Mutating a minibinder against a Prevotellaceae PIN domain protein

The binder covered a mostly helical surface on its target, a PIN domain-containing nucleic acid-binding protein from Prevotellaceae. That surface combined a hydrophobic patch with glutamates, lysines and several aromatic side chains. Every structure here was a computer model, and every outcome was predicted from such models, not measured.

The target, possibly one domain of a larger protein: MKRVFLDTNVLIDYLAHREPFFEEAAIIVSLAKHKKIRLYVASMSFAAASYILEKHYNNDLSIVKRVILKFMGWCRAVVIDERTIEEALASSFSDFEDGMQYVSAKRCKADVIVSRNTKDFVFSEIPCVEPHQFLEICLVN

The starting minibinder, 66 residues long: SRDDKMMEMLLDLMQAIADQKTANLGYDDSDEADMQAAVRAYKRLEKKMGPRAEKYKERYEEIMRQ

The two are predicted to dock like this:
């Protein structure tokens, strides 16, 4: 079963129903719901998602919490600790948050990182693909 | 072809979502949104493939009648 790491933006695309990006994110999440893939997200991505859903999409915190709790039924949150921080600080990633996501993907042994901005992961040893590319790759294997 | 493999994946996924609904396994608005997303992707690919997609139409219609 393929181990798939979602970057923060794809998580938000799904949770906030961000068009035109929602459709492919929903197909990927549905694959996880039906146990065709194992889905992983960095723990810090939920903090970012909560902020965006509450402040940019004007949702009550109680709604945001229910949405996140439900999503946790379909994925594993990757722990962020001192090791994650130290490895990200040592990495070549120009954006520190992207470095922390990459290290999280390494720690959960992700086979692939799904991101709309694959150029942000150019230093990744793990293949990084856009949502539509992932769907094509999943079909090959 | 790659398009055929994508069609098969989309139809398999739509079947799994439909089976969840028929079996009454916690089906809610998020599952409905997931189905609508899969249907939109199917329709877009159907248009791209043209006549080559015709072989999938019967299976699609059976799923949607379920």
């Amino acid at each position: 079963m393929k181990r798939v790491f979602l970057d923060t933006n794809v998580l938000i695309d799904y949770l906030a129903h961000r068009e035109p990006f929602f459709e492919e994110a929903a197909i990927i999440v549905s694959l996880a719901k039906h146990k065709k893939i194992r889905l992983y997200v960095a723990s810090m991505s939920f903090a970012a998602a909560s902020y965006i859903l509450e402040k940019h999409y004007n949702n009550d915190l109680s709604i945001v919490k229910r949405v996140i709790l439900k999503f946790m039924g379909w994925c594993r949150a990757v722990v962020i600790d001192e090791r994650t921080i130290e490895e990200a600080l040592a990495s070549s990633f120009s954006d520190f948050e992207d470095g922390m996501q990459y290290v999280s993907a390494k720690r959960c042994k992700a086979d692939v990182i799904v991101s709309r901005n694959t150029k942000d992961f150019v230093f990744s040893e793990i293949p990084c693909v856009e949502p539509h590319q992932f769907l094509e790759i999943c079909l090959v294997n | 072809s790659r398009d055929d493999k994508m069609m098969e994946m989309l139809l398999d996924l739509m079947q799994a979502i439909a089976d969840q609904k028929t079996a009454n396994l916690g089906y809610d608005d998020s599952d409905e949104a997931d189905m609508q997303a899969a249907v939109r992707a199917y329709k877009r690919l159907e248009k791209k493939m043209g006549p080559r997609a015709e072989k999938y139409k019967e299976r699609y219609e059976e799923i949607m009648r379920q």

The binder met the target mainly through its first two helices. Each trial mutated the best design so far, called the incumbent, and its mutations were carried forward only if the variant took over that role.

1. L13Y+D34Y came out far behind the starting design in the prediction. Binder L13 had rested against target I27, S30 and L31, while binder D34 had formed a salt bridge with target K33. The variant could not be placed reliably on the target, so its contacts were unknown. Crowding by the rings or loss of the charge may have been responsible.

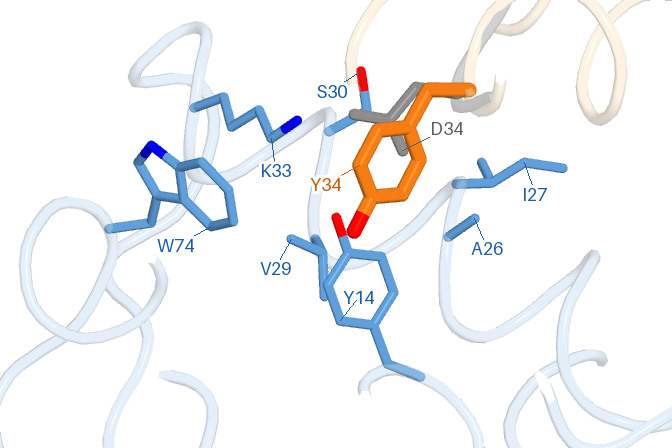
D34Y, with the variant overlaid on the earlier pose, near target Y14, S30 and K33 (old side chain gray, new orange, target residues blue). The close-ups each come from a single predicted structure, whose polar contacts are dashed; the text goes by what most predictions agree on, which may be fewer bonds.

2. A37Y+A38F had a strongly negative predicted effect. In helix 2, A37 had lain against target E23, and A38 had only grazed target I27. The tyrosine reached target F22, E23 and A26 and the phenylalanine met I27, but the binder sat differently, suggesting that the original arrangement lacked room for both rings.

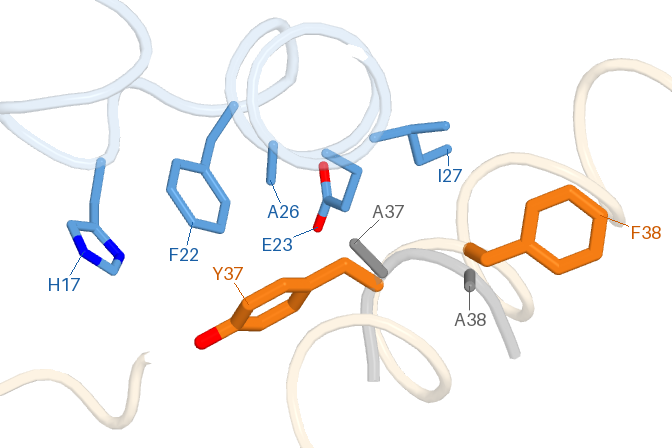
A37Y+A38F beside target F22, E23, A26 and I27.

3. With D31Q, predicted affinity was much lower. The aspartate had formed a salt bridge with target K33, which the neutral glutamine hardly reached, and binder Q20 also lost its hydrogen bond to target H34. A polar amide was apparently no substitute for a negative charge beside this lysine.

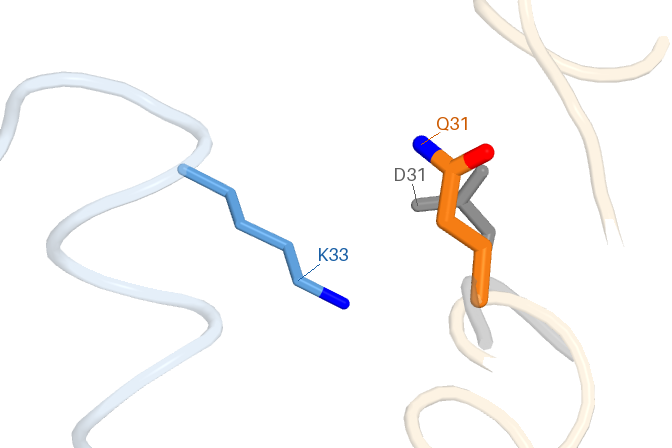
D31Q next to target K33.

4. M9F+A16L gave a better predicted binder, which became the incumbent. In helix 1, M9 had contacted only target L139, whereas F9 spread across target I27, L31, L135, C138 and L139. Binder L16 lay against target H34, as the alanine had. A broad, nonpolar ring filling the hydrophobic patch was the likelier source of the gain, although the mutations were not tested apart.

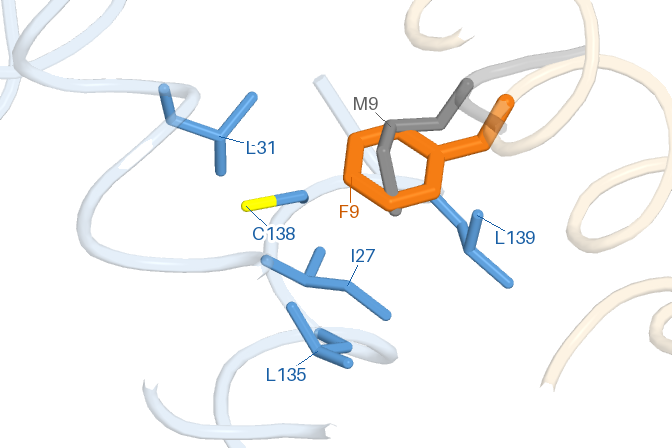
M9F among target I27, L31, L135, C138 and L139.

5. I17Y+A41Y was predicted to destabilize the complex greatly. Both original residues had made only glancing contact, I17 with target S30 and H34, and A41 with target E23 and I27. The binder shifted, setting Y41 against target E24, I27 and L135 and leaving Y17 without a consistent partner. In this background, the original placement may have been unable to accommodate both tyrosines.

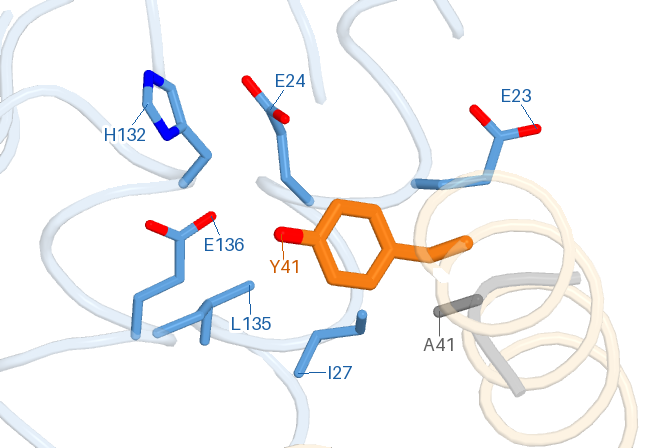
A41Y near target E24, I27 and L135.

6. I17Y+A38I came out far ahead in the prediction and became the incumbent. This time Y17 hydrogen-bonded to target S30 and lay against target S30, K33 and H34, a polar stretch suited to a ring with a hydroxyl. Binder I38 only brushed target I27 and S30, while binder D34 gained contact with target Y14, and binder A37 with target F22. The isoleucine may have helped seat the helices, so the tyrosine could not take sole credit.

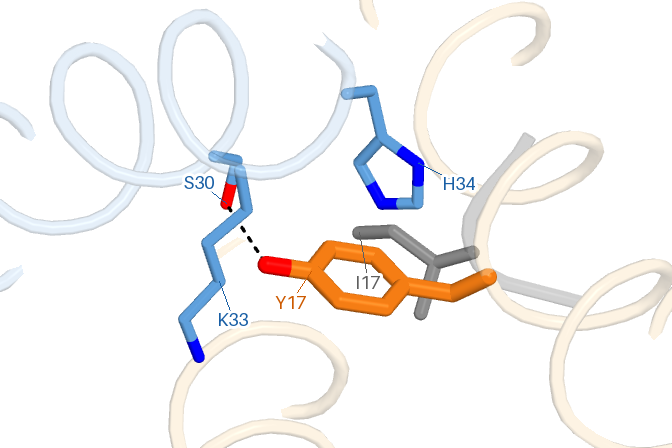
I17Y beside target S30, K33 and H34.

7. The predicted effect of S30D+R40Y was negative. The binder's S30 had hydrogen-bonded to target K33, and the aspartate paired with target K70 instead. Binder R40 had formed a salt bridge with target E23, which the tyrosine scarcely touched. The new charge pair seemingly did not repay what had been given up.

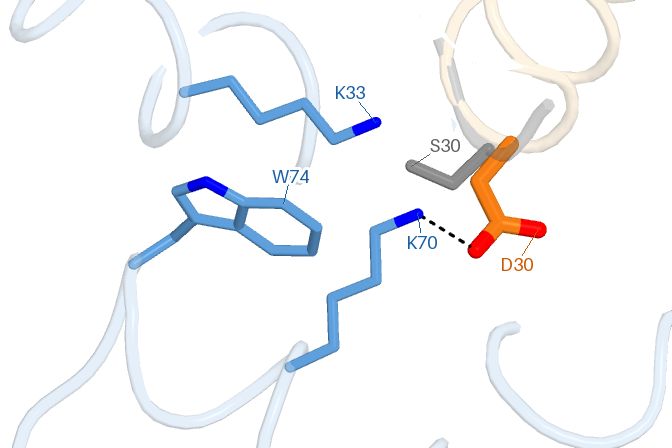
Binder S30D near target K33, K70 and W74.

8. A37Y+R44E made a much poorer predicted binder. Y37 kept the alanine's contacts with target F22 and E23 and added a hydrogen bond to target E19. At binder position 44, however, a salt bridge with target E23 gave way to neighboring negative charges. Repulsion was a plausible cause, though the bulk of Y37 could also have contributed.

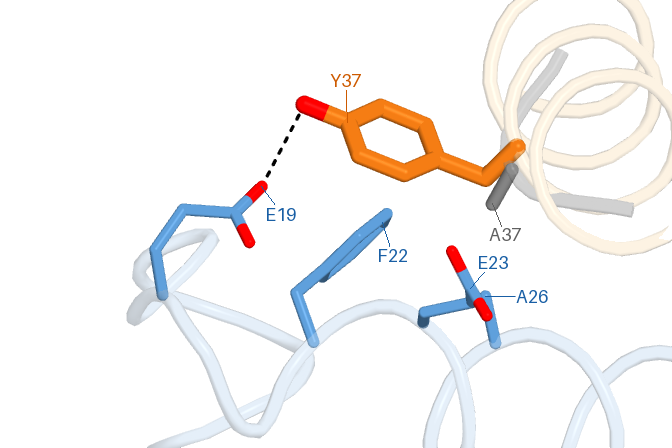
A37Y alongside target E19, F22, E23 and A26.

9. For L16M+A37L, predicted affinity was far lower. M16 stayed on target H34 and extended to target K36, while L37 held target F22 but lost E23. Elsewhere, binder K5 left target L139, and binder S30 lost a hydrogen bond to target K33. These scattered losses suggested that a larger side chain, perhaps the one at 37, had disturbed the fit.

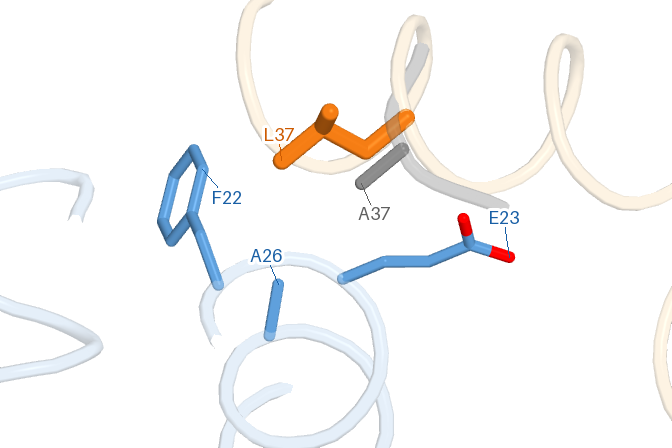
A37L near target F22, E23 and A26.

10. Y17L fell far behind the incumbent in the prediction. Leucine retained contact with target H34 but gave up the tyrosine's packing against target S30 and K33, along with its hydrogen bond to that serine. As a lone mutation, it showed that tyrosine was preferred to leucine here, probably for its reach and polar tip.

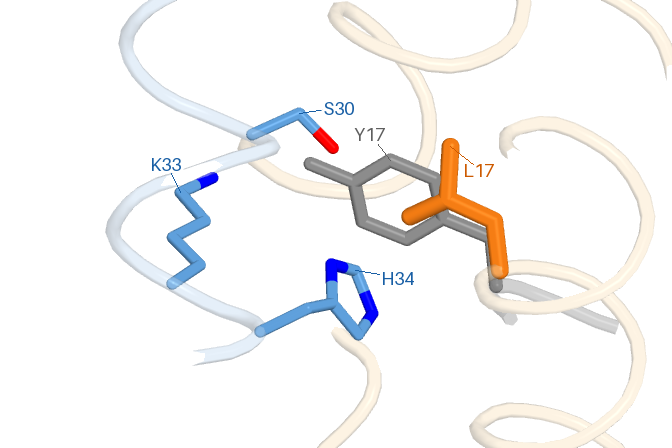
Y17L facing target S30, K33 and H34.

11. D34I was predicted to destabilize the complex. Isoleucine still rested against target Y14 and A26, but could supply neither the aspartate's hydrogen bond to Y14 nor its salt bridge with target K33. Hydrogen bonds from binder Y17 and binder S30 also disappeared. The aspartate thus appeared to support a polar network that nonpolar contact could not replace.

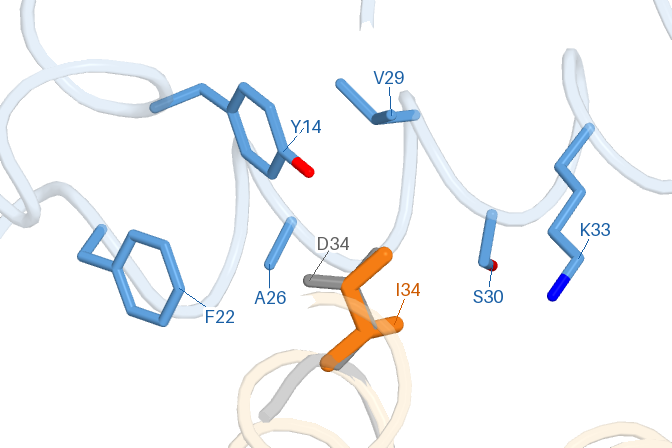
D34I among target Y14, A26 and K33.

12. D34E had a large negative effect on predicted binding. Glutamate preserved both the hydrogen bond to target Y14 and the salt bridge with target K33. However, it left target A26, binder Y17 lost its hydrogen bond to target S30 and its packing against K33, and binder A37 parted from target F22. The extra methylene probably displaced its neighbors, so length seemed to matter as well as charge.

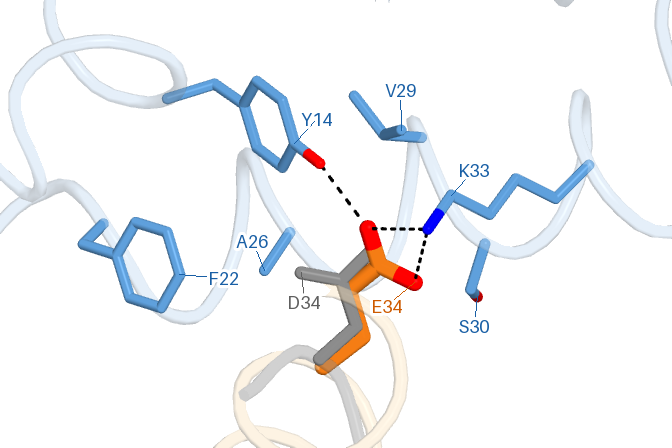
D34E near target Y14, F22, S30 and K33.

13. With A41Y, predicted affinity was higher, and the variant became the incumbent. Where alanine had hardly reached the surface, tyrosine lay against target E24 and I27, and binder R40 gained a salt bridge with target E19. The ring presumably filled unused space. This variant differed from that of trial 5 only by A38I, so the benefit of carrying both tyrosines depended on I38, in a way its slight target contacts did not explain.

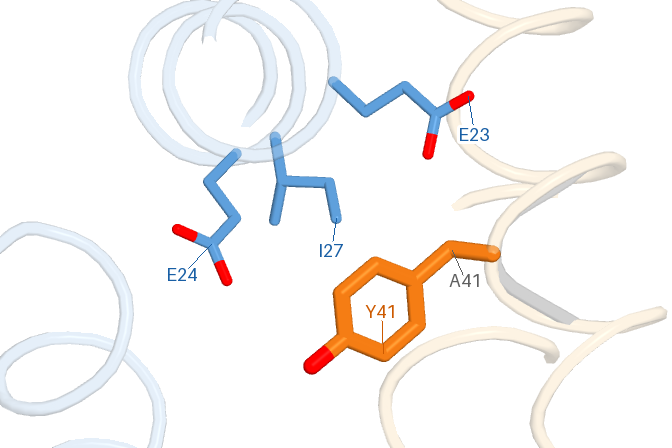
A41Y beside target E23, E24 and I27.

14. Y17I+R44K left predicted affinity about unchanged, and the incumbent stayed. K44 maintained the salt bridge with target E23, but I17 merely skimmed target S30 and H34. Binder M6 gained contact with target L135, and binder L13 with target I27 and S30, which may have compensated. Given trial 10, the cost of losing Y17 evidently depended on its replacement or on the surrounding sequence.

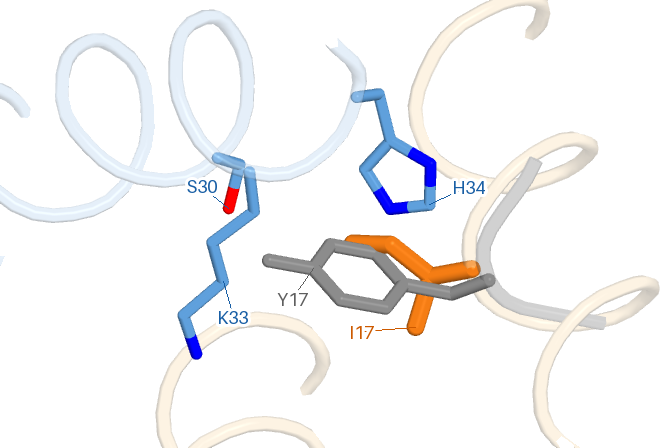
Y17I next to target S30, K33 and H34.

15. D31Q, now tried on the current incumbent, gave a poorer predicted binder. Glutamine lay against target K33 but lacked the salt bridge, and that lysine also lost its packing with binder Y17 and its backbone hydrogen bond with binder S30. Together with trial 3, this pointed to the value of a negative charge at binder position 31.

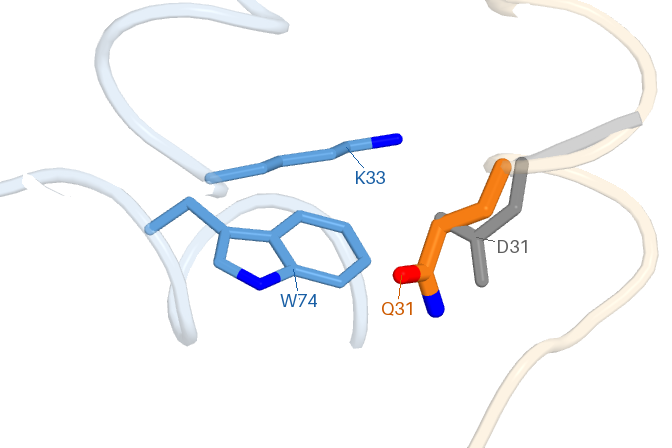
D31Q alongside target K33 and W74.

16. F9S+A37V came out behind in the prediction. S9 touched target L139 and hydrogen-bonded to its backbone, but abandoned the ring's contacts with target I27, L31 and C138. V37 added target A26 and I27 to the alanine's partners. Uncovering the hydrophobic patch probably outweighed these additions, although the valine's own effect was not isolated.

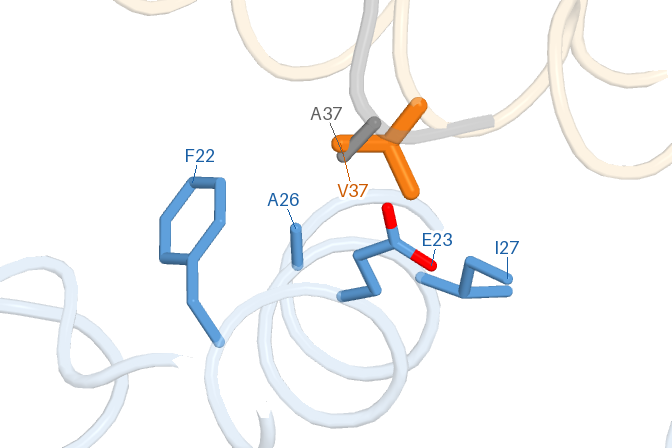
A37V among target F22, E23, A26 and I27.

17. F9H+D31S was predicted to destabilize the complex severely. Like serine before it, H9 contacted target L139 and hydrogen-bonded to its backbone without covering the rest of the patch. Binder S31 lost the salt bridge with target K33, and binder R2 lost its own with target E136. A polar ring seemed a poor stand-in for phenylalanine, though the missing charge at 31 likely shared the blame.

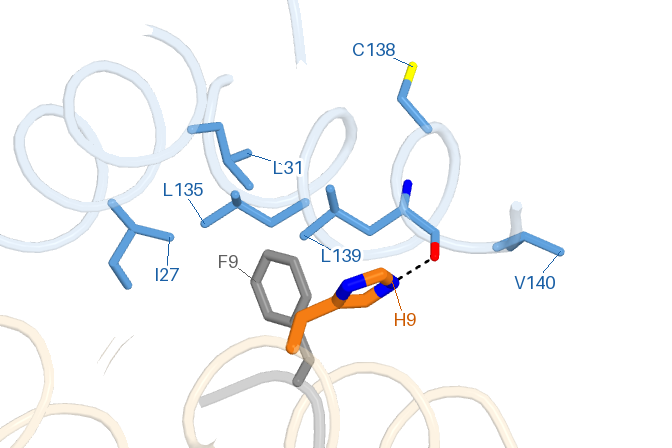
F9H near target I27, L31, C138 and L139.

18. Y41R finished roughly level in the prediction and was not carried forward. Arginine kept the contact with target I27 and formed a salt bridge with target E24, while binder R40 lost its pairing with target E19. A long side chain with a charged tip apparently served this partly nonpolar, partly acidic spot about as well as tyrosine.

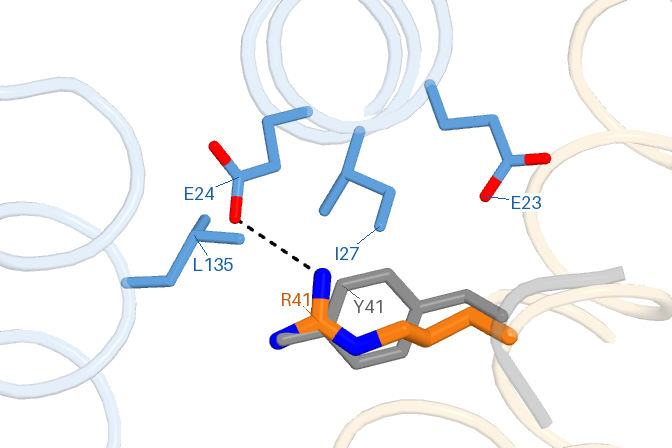
Y41R beside target E23, E24 and I27.

19. K5F+M6I lowered predicted affinity sharply. Both positions contacted target L139 before and after, and the binder even gained contacts elsewhere, including one from Y41 to target L135. The contacts did not explain this result.

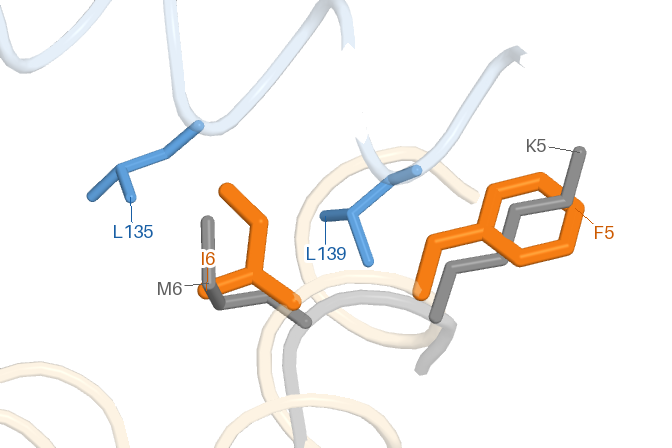
K5F+M6I next to target L135 and L139.

The best design overall came from trial 13 and carried M9F+A16L+I17Y+A38I+A41Y. It was a far better predicted binder than the starting design, and its interface was modeled with confidence.

Its sequence: SRDDKMMEFLLDLMQLYADQKTANLGYDDSDEADMQAIVRYYKRLEKKMGPRAEKYKERYEEIMRQ

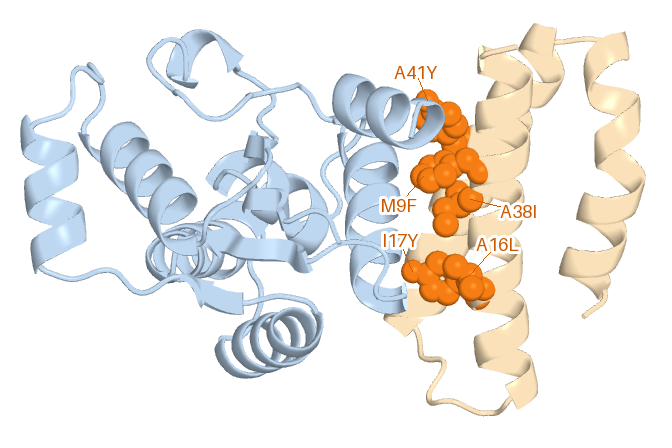
The whole final complex, with the target pale blue, the binder pale orange and side chains that differ from the start as orange spheres.

On binder helix 1, the predictions favored a large nonpolar ring at position 9, covering target I27, L31, C138 and L139. Variants with polar residues there fell behind, though each carried another mutation. Binder R2, K5 and M6 also lay against target L139, and replacing the latter two with phenylalanine and isoleucine was costly. Binder L16, Y17 and Q20 gathered around target H34. Tyrosine at 17, accompanied by I38, was preferred to leucine, although one isoleucine variant kept pace.

On helix 2, the predictions favored charges complementary to the target: aspartates at 31 and 34 facing target K33, and positive side chains at 40 and 44 facing target E23. With I38 present, position 41 suited tyrosine or arginine, both long enough to reach target E24 and I27. The changes to avoid were neutralizing either aspartate, lengthening D34, and probably placing an acid at 44. Alanine remained the safest choice at 37, since every variant that enlarged it was a poorer predicted binder, although none changed that position alone.